# Nanobody replacements against a Weeksellaceae lumazine-binding protein

The target is a lumazine-binding protein from Weeksellaceae, or possibly one domain of it.

Target sequence: MENKNANSITDYEAIINTMKTYTEGFRTGDTKIFNDVFTKDAVMYGYWNGHFVEGSIENLYASVKQAGAAPNIISHVSILDKTTTTALVRNEVEANATGDNFTEFHSLIKEGDVWKIVSKVFHKYDH

Starting nanobody: QVQLQESGGGLVQPGGSLRLSCAASGFTDGIKAMGWFRQAPGKEREFVAASLLFFPVTNYADSVKGRFTISTDNAKNTVYLQMNSLNSGDTAVYYCAASRSSRLLNLEPEDFDYWGQGTQVTVSS

In silico complex, binder last:
């Protein structure tokens, strides 16, 4: 049976709203915002200045708390694919708190009516 | 096997400063965090400060925030603890610790895999 529910506009908008809330956490430097967008055991992977970074998303929260707000941060979100319960997102980010730019890939899961990020995989560009 | 060697402890007057160093040697691949604990006589070993080696995250015990600064020299596999504005409550044996985990929210000794022998810091007038 094929139906529109797997591709409902409401789900697309909810995923985008999760990513907007994610960016707001960086803009304000308010790390409590991240509790609304990440699952408890979410993870982060990437290279930071040539070194492999891995582990709990809580390392992101700590780094944002130490770096402070990024009032000029901008982002662009593309939903690459989704199902009724899963999503893959590409996020372009410029001007975080340290002036760095990123391309990020996020995996999301739907929990009730809320989409949350389970993984962040990032590429940090050189200045 | 990883070996940790502390240096820089000693006797200092209240309000003074000391800088501790801890060099890691041996099979250091996979060490992701280094930090400091301390133990005063008759007390449990308590967390002081820690840093991820390859991501800009540090954490401090509330009792030392603003007075102590942790830093790293990854080329030398060395972590430092700059201790300023010392008071008698800072008297303890200071232990360097290292972890293969990048999670800094675990402030318990059991979350660290390798330990140094300790260096005595004594603050007395």
């Amino acid at each position: 049976m094929e139906n529109k529910n797997a591709n409902s506009i409401t789900d697309y908008e909810a995923i985008i709203n999760t990513m907007k809330t994610y960016t707001e956490g960086f803009r304000t430097g308010d790390t409590k915002i991240f509790n609304d967008v990440f699952t408890k055991d979410a993870v982060m992977y990437g290279y930071w200045n040539g070194h492999f970074v891995e582990g709990s998303i809580e390392n992101l929260y700590a780094s944002v708390k130490q770096a402070g707000a990024a009032p000029n941060i901008i982002s662009h979100v593309s939903i690459l694919d989704k199902t009724t319960t899963t999503a893959l997102v590409r996020n372009e980010v410029e001007a975080n708190a340290t002036g760095d730019n990123f391309t990020e890939f996020h995996s999301l899961i739907k929990e009730g009516d809320v989409w949350k990020i389970v993984s962040k995989v990032f590429h940090k560009y050189d200045h | 096997q990883v070996q940790l060697q502390e240096s820089g402890g000693g006797l200092v007057q209240p309000g003074g400063s000391l800088r501790l160093s801890c060099a890691a040697s041996g099979f250091t691949d996979g060490i992701k965090a280094m930090g400091w604990f301390r133990q005063a006589p008759g007390k449990e070993r308590e967390f002081v400060a820690a840093s991820l080696l390859f991501f800009p995250v540090t954490n401090y015990a509330d009792s030392v925030k603003g007075r102590f600064t942790i830093s790293t020299d990854n080329a030398k596999n060395t972590v430092y603890l700059q201790m300023n504005s010392l008071n008698s409550g800072d008297t303890a044996v200071y232990y360097c610790a290292a972890s293969r985990s990048s999670r800094l929210l675990n402030l318990e000794p059991e979350d660290f895999d390798y330990w140094g022998q300790g260096t005595q810091v004594t603050v007395s007038s």

Every structure and outcome here reflects a computed prediction of the interface, and none is a laboratory measurement.

## The CDR loops

The first mutant is F55V/S102N, in the nanobody's CDR2 and CDR3. Its parent, the starting design, cannot be placed reliably on the target, so Phe55 and Ser102 have no assignable partners. Predicted affinity decreases. The mutant's placement is also uncertain, leaving no contacts to explain the drop.

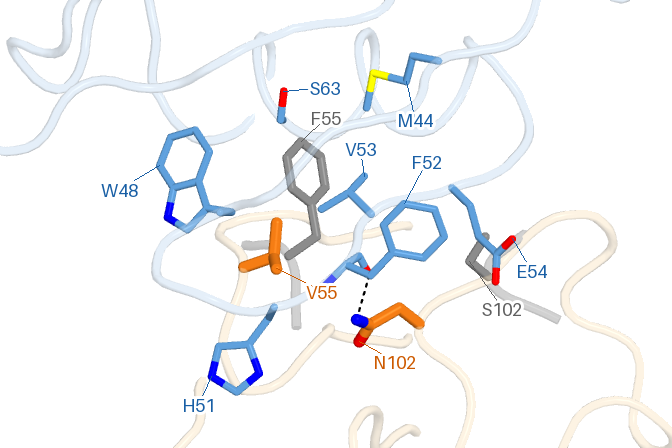
F55V/S102N near target Met44, Trp48 and Glu54, with old side chains in gray, new ones in orange and target residues in blue. Each close-up shows one of several predicted models, with close polar atoms joined by dashes; the discussion ignores those that don't recur across predictions.

P56F/S102N/L105M changes Pro56 in CDR2 and Ser102 and Leu105 in CDR3, again without known partners. It underperforms the starting design in silico. No dependable binding mode emerges, and the cause stays open.

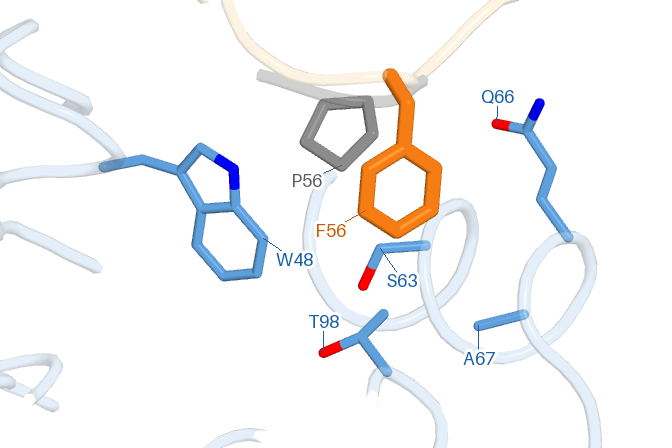
P56F beside target Trp48, Ser63 and Gln66.

K32R/T58V/S102F alters Lys32, Thr58 and Ser102, one in each CDR and all with undefined contacts. The combination is predicted to be deleterious. Its structure is too uncertain to say why, and the starting design remains the parent.

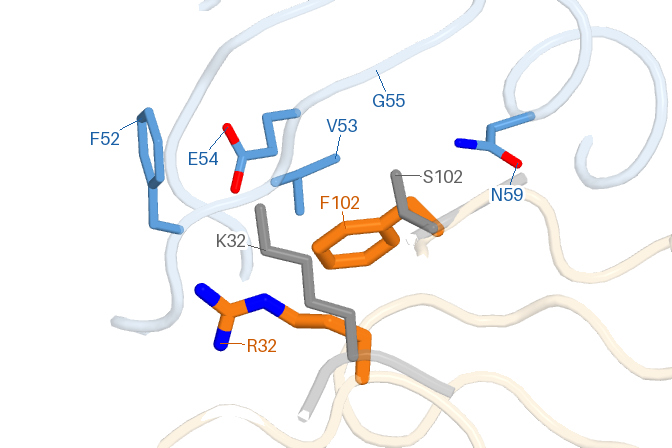
S102F and K32R near target Phe52, Glu54 and Asn59.

F55Y/V57A adds a hydroxyl to Phe55 and trims Val57, CDR2 residues with no established contacts. Predicted affinity increases sharply, and this mutant becomes the parent. The nanobody now has a defined position: Tyr55 lies against target Met44, Trp48, Val53, Asn59 and Ser63, while Ala57 meets the target's helical Ala62 and Ser63. Tyrosine plausibly suits a hydrophobic patch with a polar edge, and alanine may let the loop approach the helix, but their contributions cannot be separated.

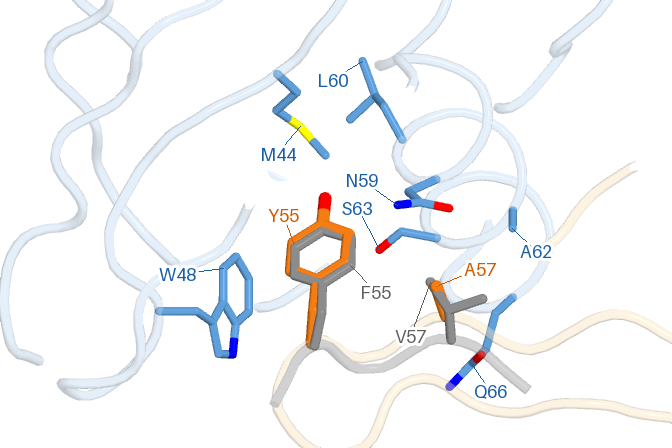
F55Y/V57A among target Met44, Trp48, Asn59, Ala62 and Ser63.

## CDR2 and the target helix

In the parent, Pro56 rests on target Trp48 and hydrogen-bonds through its backbone to target Ser63. P56F/A57N/L104G replaces it, along with the helix-facing Ala57 and CDR3's Leu104, which grazes target Asn59 and Ala62. The modelled interaction gets much weaker. The defined binding mode disappears, perhaps because larger residues crowd CDR2 or because losing proline and gaining glycine loosens the loops.

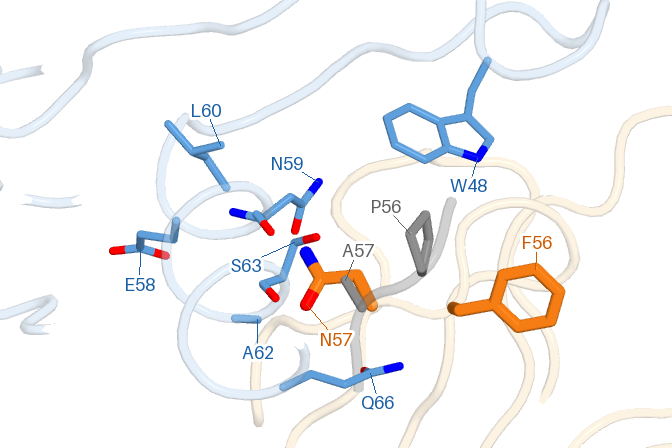
A57N and P56F, overlaid on the parent's pose, near target Trp48, Ala62 and Ser63.

T58S removes a methyl group from CDR2's Thr58, whose side chain and backbone both hydrogen-bond to target Gln66. The mutant is expected to be a stronger binder and is carried forward. Ser58 keeps the side-chain bond, though the backbone bond is not seen. The contacts do not explain the gain; a smaller, unbranched residue may simply fit more easily.

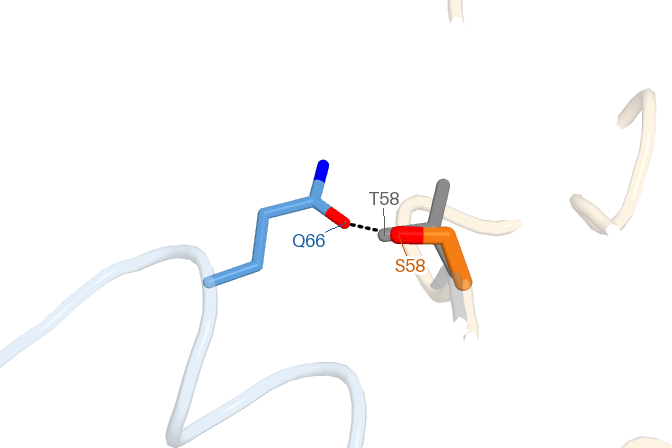
T58S next to target Gln66.

F54Y/A57V/L105T changes Phe54, which touches target His51, Ala57 on target Ala62 and Ser63, and Leu105 on target Glu58. Predicted affinity decreases steeply. Tyr54 and Thr105 keep the same partners, but Val57 now meets target Asn59 and Ala62. Tyr55 gains a hydrogen bond to target Ser63 and Ser102 gains packing against target Glu54, while the bonds from Pro56 to target Ser63 and from Ser58 to target Gln66 vanish. The bulkier valine may shift CDR2 along the helix, although it is not tested alone.

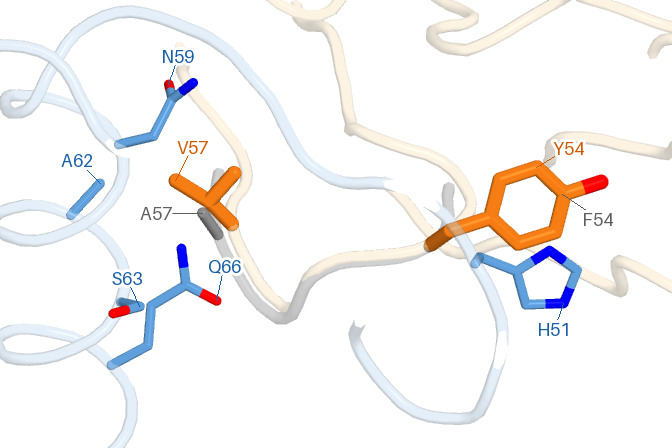
A57V and F54Y with target His51, Asn59, Ala62 and Ser63.

## Across the target's strands and helix

K32Y/P56Y puts tyrosines in place of CDR1's Lys32, which forms a salt bridge with target Glu54, and Pro56, which contacts target Trp48 and Ser63. The pair is predicted to be strongly deleterious. The nanobody no longer settles in a reliable position. Loss of the charge pair, loss of proline's backbone constraint, or both could be responsible.

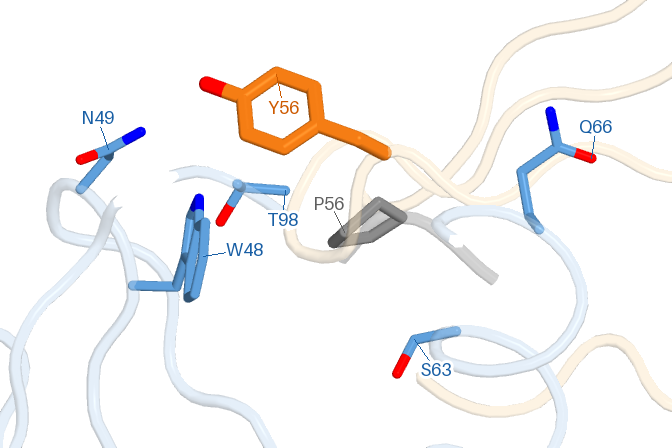
P56Y near target Trp48, Asn49 and Ser63.

Y55I changes only Tyr55, which spans target Met44, Trp48 and Val53 on the strands and Asn59 and Ser63 on the helix. This mutant is expected to be a far weaker binder. No trustworthy interface remains, suggesting that hydrophobicity alone is insufficient: a short, branched side chain probably cannot cover the surface that the flat ring does.

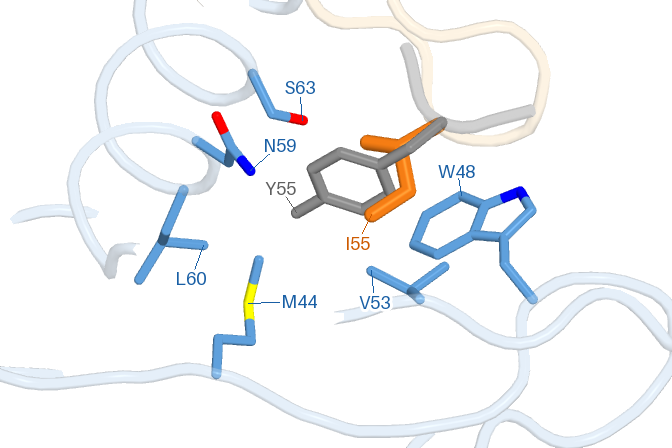
Y55I among target Met44, Trp48, Val53 and Asn59.

S58Y puts a large ring where Ser58 hydrogen-bonds to target Gln66. The modelled interaction gets weaker. Tyr58 leans on that glutamine without bonding to it, and Ala57 loses contact with target Ala62. The extra bulk may lift this stretch of CDR2 from the helix.

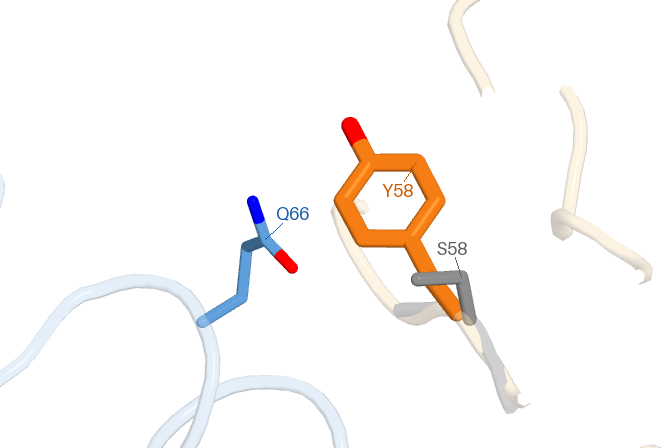
S58Y beside target Gln66.

L52Y/F54Y/A57S makes CDR2 more polar at Leu52, Phe54 and Ala57, which respectively touch target Asn59, His51, and Ala62 with Ser63. It underperforms the parent in silico by a wide margin. Its contacts cannot be assigned with confidence. Crowding at position 52 or a poorly accommodated hydroxyl at 57 is plausible, but neither is isolated.

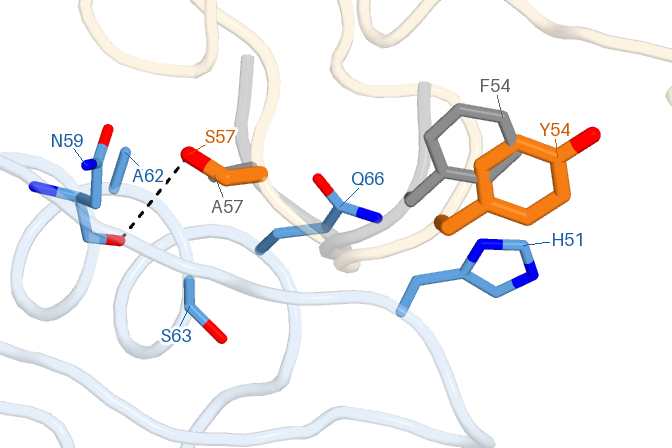
A57S and F54Y near target His51, Ala62 and Ser63.

L52I/Y55H/S102D replaces Leu52 on target Asn59, Tyr55 on the patch around target Trp48, and Ser102. That serine bonds through its hydroxyl to the backbone of target Glu54, and through its own backbone to target Asn59. Predicted affinity decreases greatly, and the placement becomes uncertain. Histidine may be too small and polar for the patch, while aspartate would bring a negative charge near target Glu54.

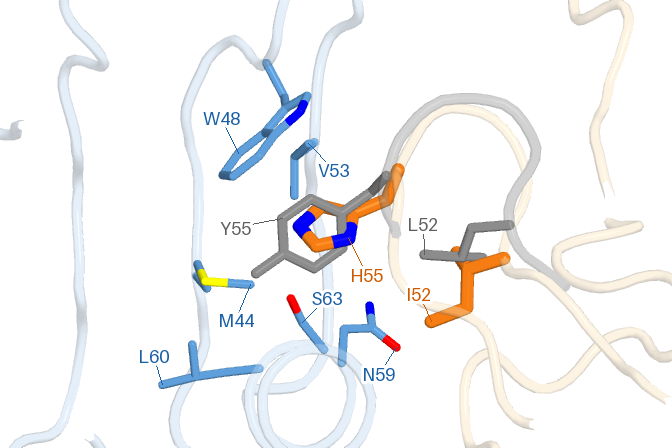
Y55H and L52I with target Met44, Trp48, Val53 and Asn59.

S58G removes the side chain that Ser58 uses to bond with target Gln66. The replacement is predicted to be roughly neutral, and the parent keeps serine. Gly58 bonds to the same glutamine through its backbone, so the hydroxyl appears dispensable when a small residue preserves a polar link.

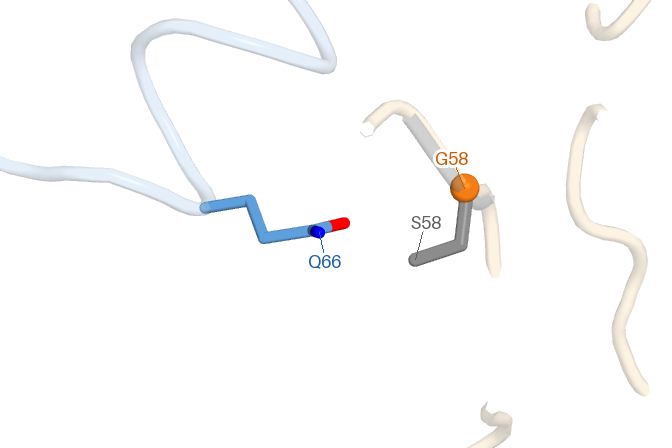
S58G next to target Gln66.

Y55R/S102N exchanges Tyr55, on the patch around target Trp48, and Ser102, bonded to target Glu54 and Asn59. A much weaker binder is expected. The model finds no convincing arrangement, possibly because arginine's charge is costly to bury against nonpolar side chains. Asn102 may also contribute.

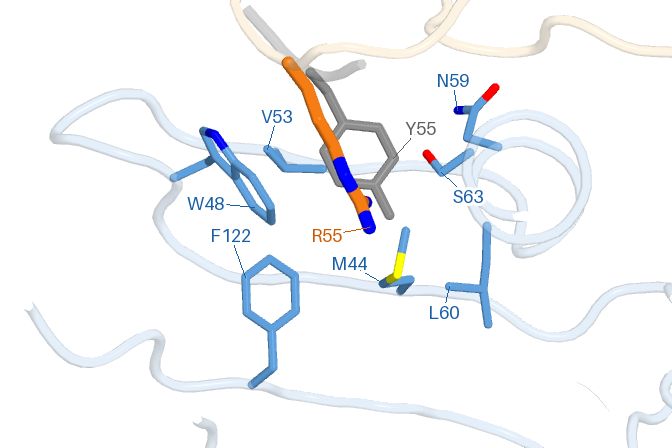
Y55R among target Met44, Trp48, Val53 and Phe122.

Y55D substitutes a short acidic side chain for the ring that covers target Met44, Trp48 and Val53. It is predicted to be highly deleterious, and the interface loses definition. Aspartate likely leaves the patch uncovered while paying a penalty for shedding water.

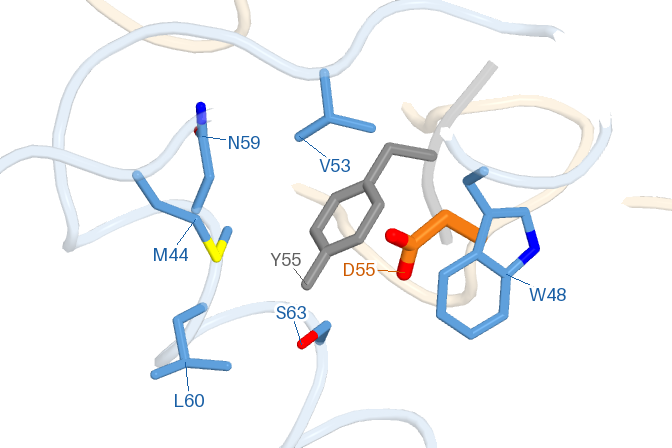
Y55D near target Met44, Trp48, Val53 and Ser63.

## CDR3 and the flanks of CDR2

S58W/S102G/L104V alters Ser58, bonded to target Gln66; Ser102, bonded to target Glu54 and Asn59; and Leu104, which brushes target Asn59 and Ala62. Predicted affinity decreases. The backbones of Gly102 and Val104 both bond to target Asn59, but the bond to target Glu54 is gone. Trp58 only rests against target Gln66, and Ala57 loses target Ala62. The resemblance to S58Y suggests that bulk at 58 is part of the cost.

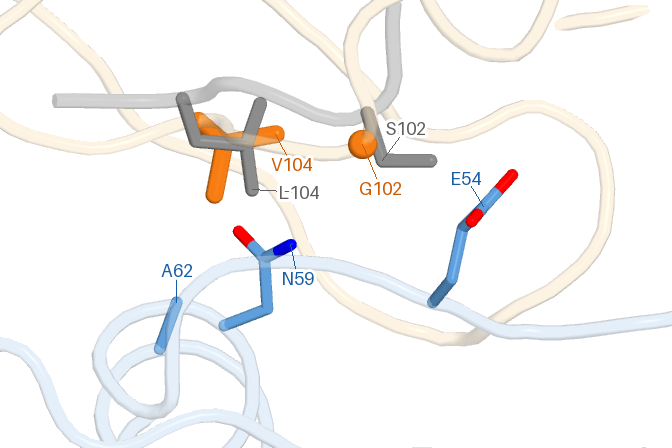
S102G and L104V with target Glu54, Asn59 and Ala62.

F54Y/R103K/L105V makes conservative changes to Phe54 on target His51, Arg103, which has no persistent partner, and Leu105 on target Glu58. The mutant outperforms the parent in silico and takes its place. Tyr54 and Val105 keep the same partners, and Lys103 also lacks a lasting contact, so the source of the gain is unclear. F54Y also appears in two much weaker mutants, which points toward its companions there as the likelier problem.

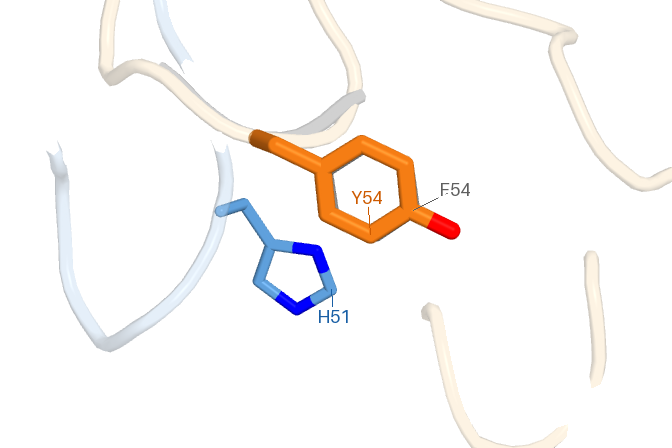
F54Y beside target His51.

S58L introduces a nonpolar side chain at Ser58, which in this parent bonds to target Gln66 through both hydroxyl and backbone. The modelled interaction gets weaker. Leu58 touches the glutamine but makes neither bond, consistent with larger residues trading a useful polar link for less useful packing.

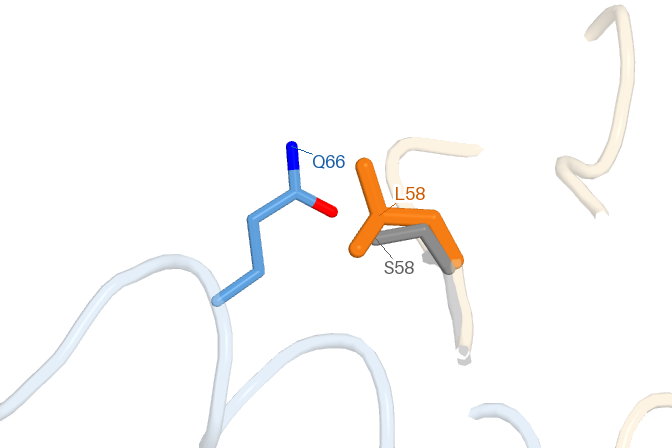
S58L next to target Gln66.

## The interface as a whole

The best design carries F54Y/F55Y/V57A/T58S/R103K/L105V. It has a confidently modelled interface and is expected to be a far stronger binder than the starting nanobody.

Final sequence: QVQLQESGGGLVQPGGSLRLSCAASGFTDGIKAMGWFRQAPGKEREFVAASLLYYPASNYADSVKGRFTISTDNAKNTVYLQMNSLNSGDTAVYYCAASRSSKLVNLEPEDFDYWGQGTQVTVSS

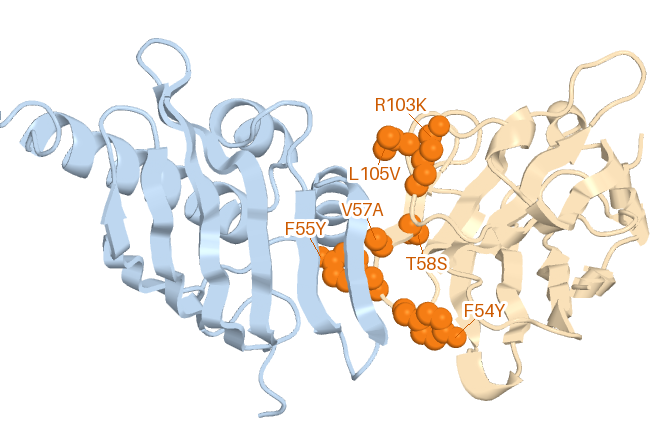
The whole final complex, with the target in pale blue, the nanobody in pale orange and side chains that differ from the start as orange spheres.

The predictions favor an interface centered on CDR2, with tyrosine at nanobody position 55 reaching from target Met44, Trp48 and Val53 to the helix. Isoleucine or aspartate there is enough to cut predicted affinity sharply, and mutants containing histidine or arginine fare similarly. Next to it, they favor Pro56 on target Trp48 and Ser63 and a small Ala57 against the helix, though alternatives to these appear only in combinations. At position 58 they prefer serine or glycine, hydrogen-bonded to target Gln66.

Around this core, the favored design pairs Lys32 with the charge of target Glu54 and uses Ser102 to bond with target Glu54 and Asn59. Leu52, Tyr54 and Val105 supply packing against target Asn59, His51 and Glu58, respectively. None of these supporting positions is tested alone. Overall, the predictions favor keeping CDR2 close to the helix and avoiding loss of the tyrosine at 55, large side chains at 58 and, less certainly, added bulk at 56 and 57.